Antibody Fv variants against a helix-turn-helix conjugative transposon-like domain-containing protein

The starting design was an antibody Fv modelled against a helix-turn-helix conjugative transposon-like domain-containing protein. Its heavy-chain CDR-H1 and CDR-H2 loops lay across a largely hydrophobic helical surface, while CDR-H3 and the light chain reached the target's strands and a group of charged residues.

Target sequence: MTTRTGKTTDDERGLLPYPVIIAATKGEPQAMNIVCQHYAGYIAHLSMRKLRDERGNTYYGIDEDIRDRLRSKLMQAVLIFKI

Starting design: VH: EVQLVESGGGLVQPGGSLRLSCAASGFTLRMGYTNWVRQAPGKGLEWVGEILSLLPLSTTHYAESVKGRFTISRDDSKNSLYLQMNSLKTEDTAVYYCARDITLIPPSSGVLEFEAPWGQGTTVTVSS VL: DIVMTQTPLSLSVTPGQPASISCKSSQSLQTSSGVNFLNWVLQKPGQSPQRLIYEASDRLSGVPDRFSGSGSGTDFTLKISRVEAEDVGVYYCMQDYDPLTFGQGTKLEIK

Numbering runs sequentially along each chain. Heavy-chain L52, L54, L55 and L57 rested on target Y42, L70, K73, L74 and F81, and heavy-chain L104 and F114 met target Y60. Light-chain T31 and S32 hydrogen-bonded to target D63 and D65, and light-chain D58 formed a salt bridge with target R52.

All structures and outcomes here came from computational prediction, with nothing measured in an assay. Each trial was compared with the parent, the best design up to that point, and its edits were carried forward only where stated.

Trial 1 made the heavy-chain edits L52K/L54N, replacing leucines that lay against target L70 and K73, and target L74, respectively. Predicted affinity was much lower. The variant could not be placed reliably on the target. A charge and a polar amide probably suited this hydrophobic surface poorly, though their separate effects were unknown.

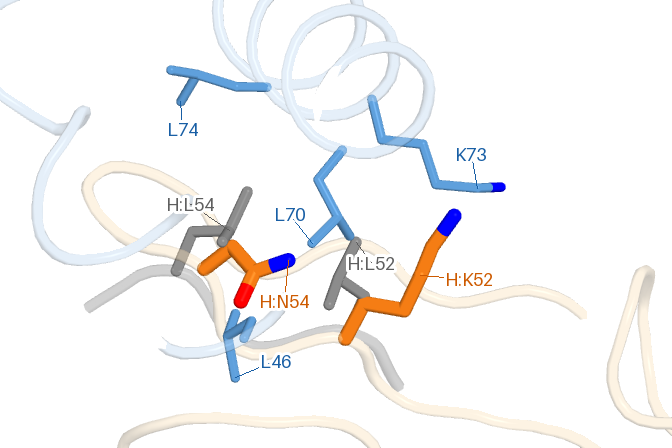
Heavy-chain L52K/L54N laid onto the parent's pose, with old side chains in gray, new ones in orange, and target L46, L70, K73 and L74 in blue. The close-ups each come from a single predicted structure, whose polar contacts are dashed; the text goes by what most predictions agree on, which may be fewer bonds.

Trial 2 introduced light-chain F37Y/Y97R. The phenylalanine had touched target I66, and the tyrosine's backbone had hydrogen-bonded to target R69. Predicted affinity was about the same. Both contacts survived, and light-chain Y37 added a hydrogen bond to target D63. Among other changes, heavy-chain E50 gained a salt bridge to target K73 while light-chain V35 left target R49, so gains and losses may have cancelled.

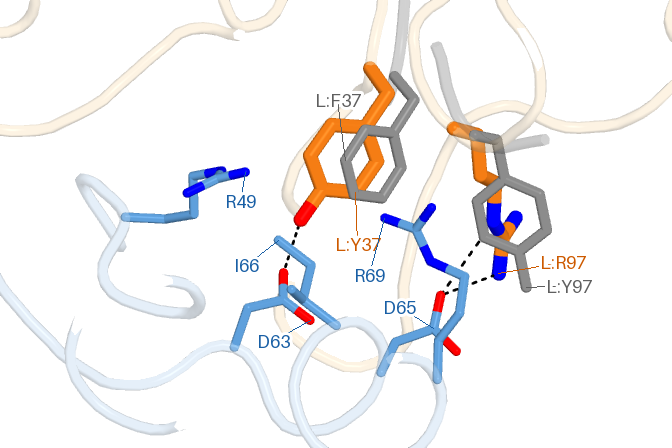
Light-chain F37Y/Y97R with target R49, D63, D65, I66 and R69.

In trial 3, heavy-chain L57R replaced a leucine that rested on target F81. The edit was predicted to diminish binding. No dependable pose emerged, but a plausible reason was the cost of bringing a charged group into nonpolar surroundings.

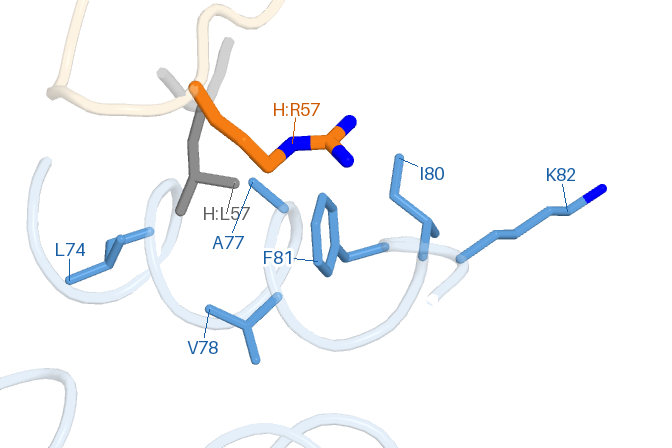
Heavy-chain L57R with target L74, A77, V78, I80 and F81.

Trial 4 exchanged the same leucine beside target F81 through heavy-chain L57F. Predicted affinity was much higher, and the variant became the parent. The ring reached target I21, Y39, L74, A77 and V78 as well as F81, apparently filling a hydrophobic pocket between helices that leucine had left partly empty. Heavy-chain M31 and P56 also gained contact with target Y39 and F81, respectively, and the backbone of heavy-chain L104 hydrogen-bonded to target H45.

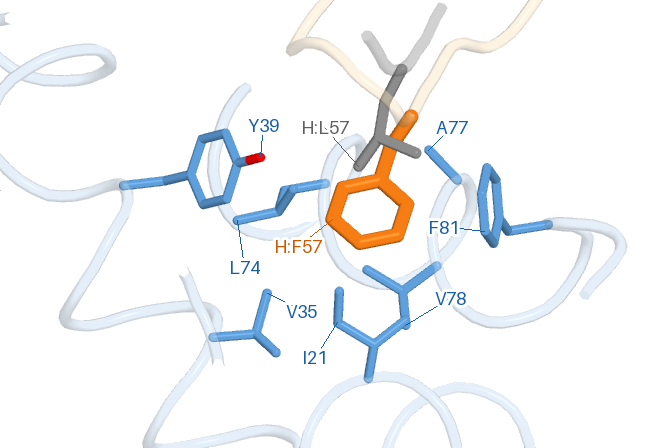
Heavy-chain L57F with target I21, V35, Y39, L74, A77, V78 and F81.

Light-chain S32H/Y54Q followed in trial 5. The serine had hydrogen-bonded to target D65 through both backbone and side chain, and the framework tyrosine had grazed target K50. Predicted affinity was lower. Histidine kept both bonds, while glutamine made no lasting contact. Light-chain E55 traded its hydrogen bond with the target K50 backbone for a salt bridge to target R49, and heavy-chain L104 lost its bond to target H45. These indirect losses may have mattered, but neither edit could be singled out.

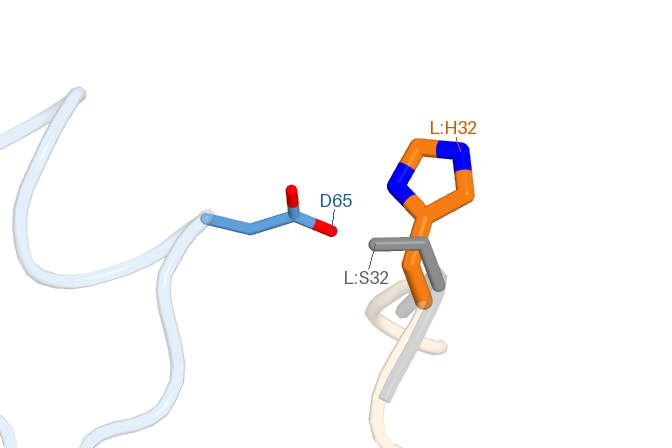
Light-chain S32H with target D65.

Trial 6, heavy-chain S58G, removed a side chain that only brushed target A77 and I80. Predicted binding was essentially unchanged. Glycine stayed just as loosely in touch with them, suggesting that the serine hydroxyl contributed little.

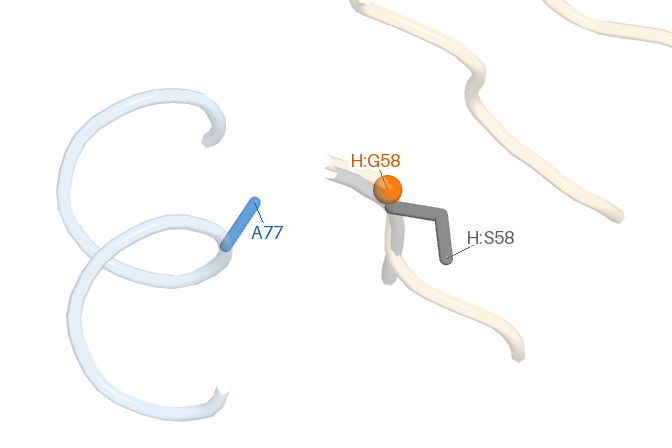
Heavy-chain S58G with target A77.

Trial 7 combined heavy-chain S58V/P106S, changing that serine at the edge of target A77 and I80 and a CDR-H3 proline with no consistent target contact. Predicted affinity stayed level. Neither new residue engaged the target more than its predecessor, so both positions seemed peripheral. Elsewhere, light-chain E55 gained contact with target K50, and heavy-chain M31 lost it with target Y39.

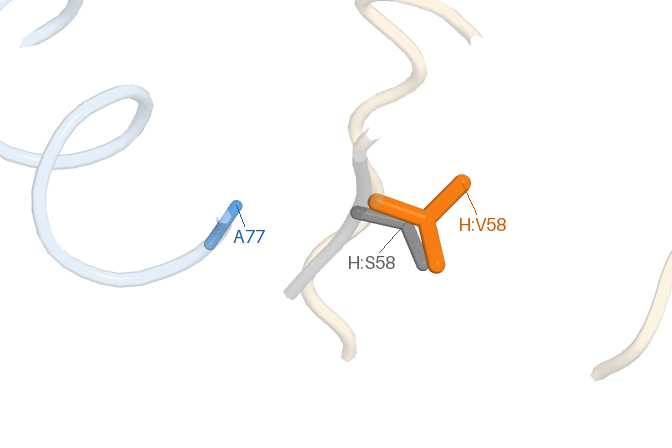
Heavy-chain S58V beside target A77.

In trial 8, heavy-chain F114D replaced a CDR-H3 ring that lay on the target strand residues M48, R49 and Y60. This was predicted to diminish binding. Aspartate found no stable partner and the pose shifted, with heavy-chain L104 losing target H45 and M48 while other contacts formed with target R49 and L51. A small, charged residue in place of a ring may have unsettled the loop.

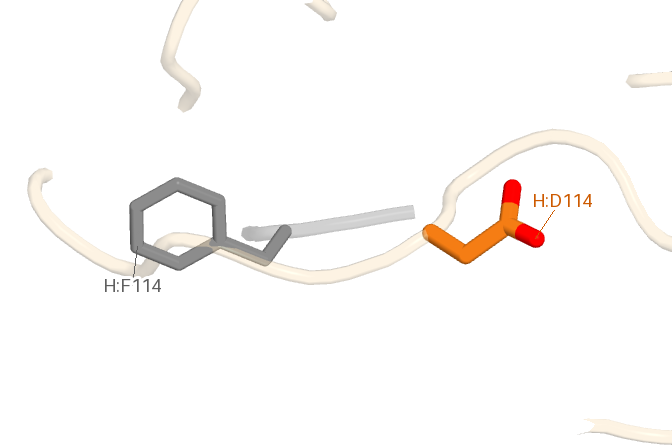
Heavy-chain F114D, with the parent laid onto the new pose and no target residue near enough to draw.

Trial 9 tested heavy-chain S58L, again at the serine that skimmed target A77 and I80. No real change in affinity was predicted. Even leucine made only glancing contact, which, together with the glycine and valine results, suggested that this side chain lay outside the pocket.

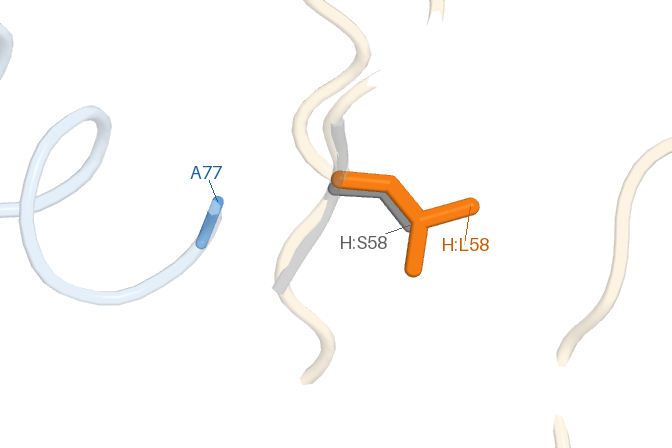
Heavy-chain S58L with target A77.

Trial 10 made heavy-chain F57M, where the ring had touched target I21, Y39, L74, A77, V78 and F81. Predicted affinity was far lower. Methionine still reached all of these but I21, although heavy-chain M31 and L54 both lost contact with target Y39. A flexible chain probably could not fill the pocket or support its neighbours as a flat, rigid ring did.

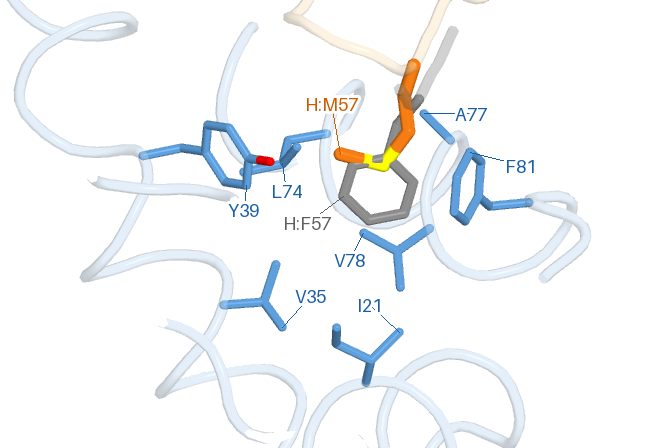
Heavy-chain F57M with target I21, V35, Y39, L74, A77, V78 and F81.

Trial 11 paired heavy-chain M31L/P56I. The methionine had lain against target Y39 and Y42, and the proline against target F81. Together the edits were predicted to boost binding, and both passed into the new parent. Leucine touched target Y42 and L46, and isoleucine stayed on target F81. Heavy-chain L55 gave up a backbone hydrogen bond to target Y39 and settled against that residue and target Y42. Closer hydrophobic fit was a likely reason, but neither edit was tested alone.

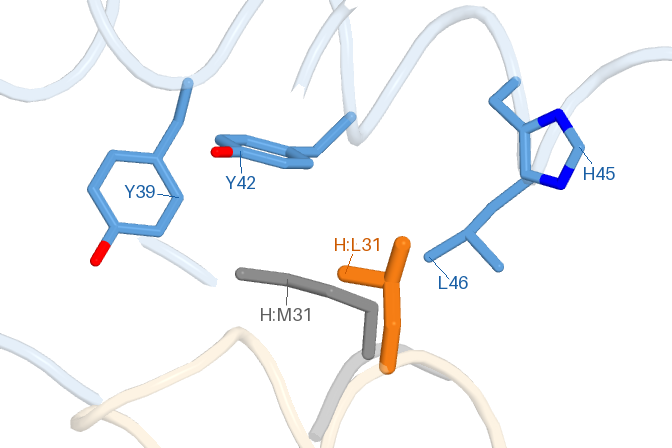
Heavy-chain M31L with target Y39, Y42, H45 and L46.

Trial 12 introduced heavy-chain G32Y/F57M. The glycine had just reached target L46, while the phenylalanine sat among target V35, Y39, L74, A77, V78 and F81. The pair was predicted to diminish binding sharply. Tyrosine only grazed target H45 and L46, and methionine retained just target A77, V78 and F81. Neighbouring contacts with target L70 and Y42 were also lost, despite new polar bonds to target K73. Given trial 10, losing the ring probably explained much of the drop.

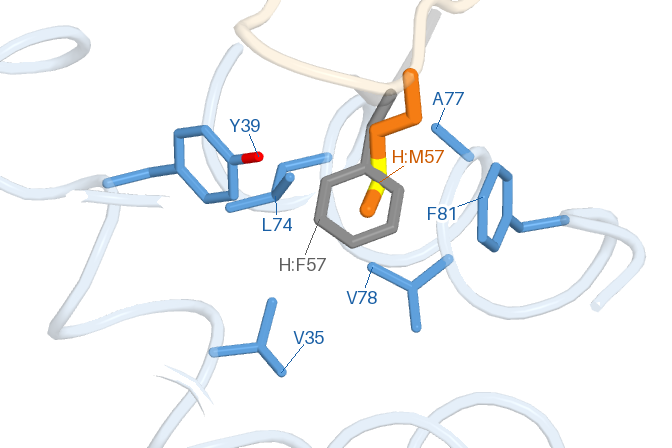
Heavy-chain F57M with target V35, Y39, L74, A77, V78 and F81.

In trial 13, light-chain Y97F took the hydroxyl off a residue whose backbone hydrogen-bonded to target R69. Predicted affinity held steady. The bond persisted, as it had with arginine in trial 2, presumably because a backbone contact depended little on the side chain.

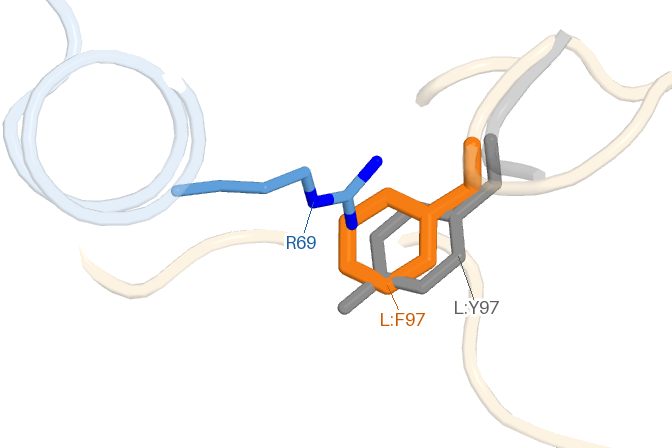
Light-chain Y97F with target R69.

Trial 14 applied heavy-chain L54K to a leucine in contact with target Y39 and L74. Predicted affinity was much lower. The variant's placement was too uncertain to read contacts from. As with asparagine in trial 1, a polar group here would probably have had to shed water without finding a suitable partner.

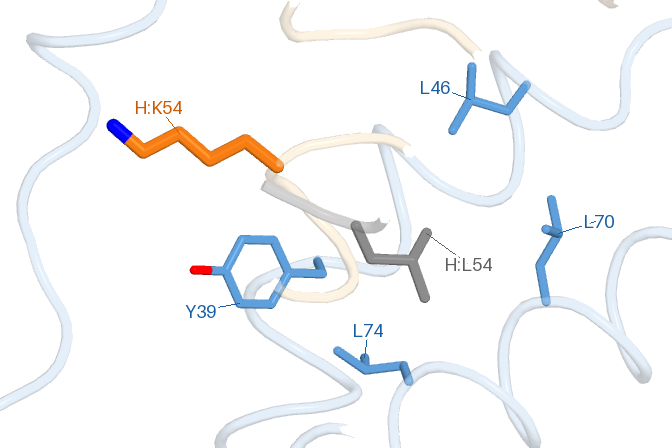
Heavy-chain L54K with target Y39, L46, L70 and L74.

Trial 15 joined heavy-chain F114Y with light-chain D98E. The phenylalanine had rested on target M48, R49 and Y60, and the aspartate had brushed target R69. Predicted affinity was comparable to the parent's. Glutamate remained marginal and tyrosine held no consistent contact, but heavy-chain T103 and I105 now met target H45, and heavy-chain L104 met target R49. The loop may have compensated, so lost ring contacts alone seemed insufficient to explain trial 8.

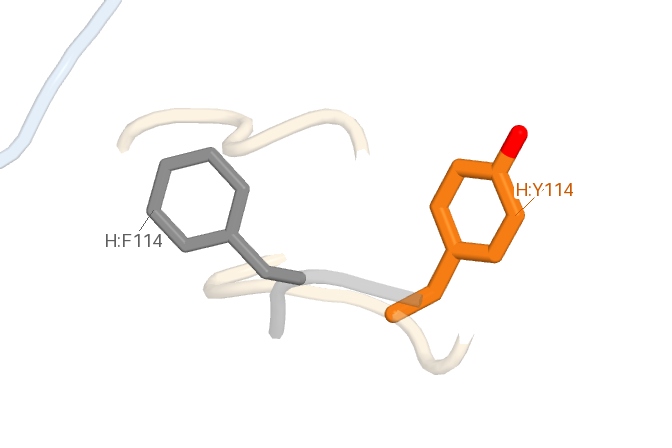
Heavy-chain F114Y, with the parent overlaid on the new pose and no target residue close enough to show.

In trial 16, light-chain D58W replaced an aspartate that formed salt bridges with target K50 and R52. The edit was predicted to leave binding much as it was. Tryptophan lay against both residues and target T58, so its broad surface may have made up for the lost charge pairing.

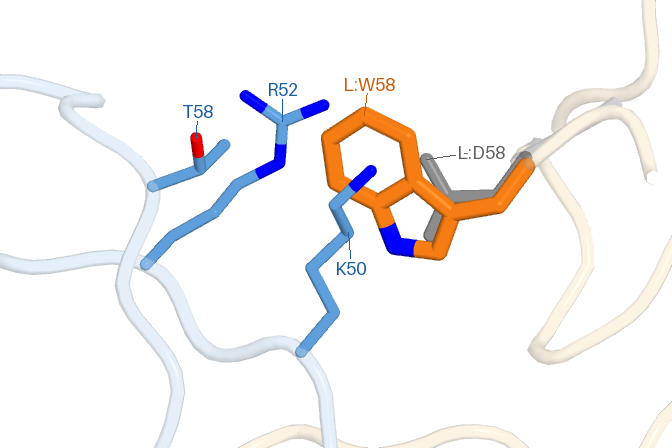
Light-chain D58W with target K50, R52 and T58.

Trial 17 made heavy-chain T103Y at a CDR-H3 residue in slight contact with target H45. Predicted affinity scarcely moved. Tyrosine formed no persistent contact, and its extra bulk apparently went unused.

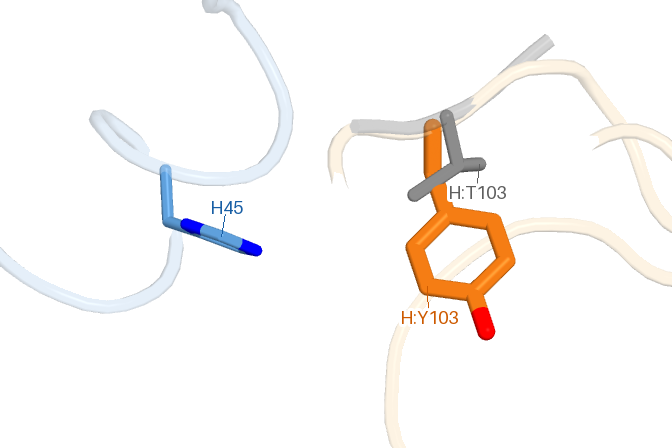
Heavy-chain T103Y with target H45.

Trial 18 combined heavy-chain F57Y with light-chain S57W. The phenylalanine had occupied the pocket of target V35, Y39, L74, A77, V78 and F81, and the serine had grazed target R52. Predicted affinity was about equal to the parent's. Tyrosine kept all the pocket contacts, tryptophan leaned on target R52, and heavy-chain R30 gained a salt bridge to target E12. The pocket seemed to accept either ring, though the contacts did not explain why the additions brought no gain.

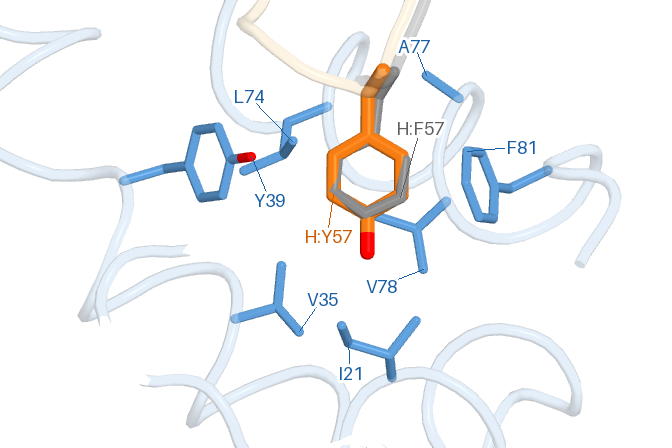
Heavy-chain F57Y with target I21, V35, Y39, L74, A77, V78 and F81.

The best design overall came from trial 11 and carried heavy-chain M31L/P56I/L57F with an unchanged light chain. Its predicted affinity was much higher than the starting design's, and its interface was modelled with confidence.

Final design: VH: EVQLVESGGGLVQPGGSLRLSCAASGFTLRLGYTNWVRQAPGKGLEWVGEILSLLIFSTTHYAESVKGRFTISRDDSKNSLYLQMNSLKTEDTAVYYCARDITLIPPSSGVLEFEAPWGQGTTVTVSS VL: DIVMTQTPLSLSVTPGQPASISCKSSQSLQTSSGVNFLNWVLQKPGQSPQRLIYEASDRLSGVPDRFSGSGSGTDFTLKISRVEAEDVGVYYCMQDYDPLTFGQGTKLEIK

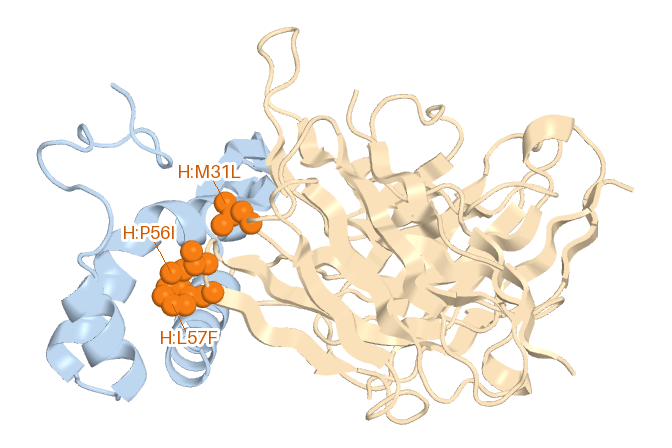
The whole final complex, with the target in pale blue, the binder in pale orange and side chains that differ from the start as orange spheres.

Against this target, the predictions favored above all an aromatic ring at heavy-chain 57, in the pocket lined by target V35, Y39, L74, A77, V78 and F81. Phenylalanine served, and tyrosine appeared to as well, whereas leucine, methionine and arginine fell short. Around it they favored nonpolar side chains: leucines at heavy-chain 31, 52, 54 and 55 over target Y39, Y42, L46, L70 and L74, and isoleucine at heavy-chain 56 on target F81. The gain at heavy-chain 31 and 56 was shown only for the pair.

The rest of the modelled interface relied on heavy-chain L104 and an aromatic residue at heavy-chain 114 near the target's strands, and on polar light-chain contacts with target K50, R52, D63, D65 and R69. Heavy-chain 58 and 103 and light-chain 58 and 97 tolerated the substitutions tried without predicted benefit. The changes to avoid, by these predictions, were charged or strongly polar residues in the hydrophobic face of CDR-H2, removal of the ring at heavy-chain 57, aspartate at heavy-chain 114 and the light-chain S32H/Y54Q pair.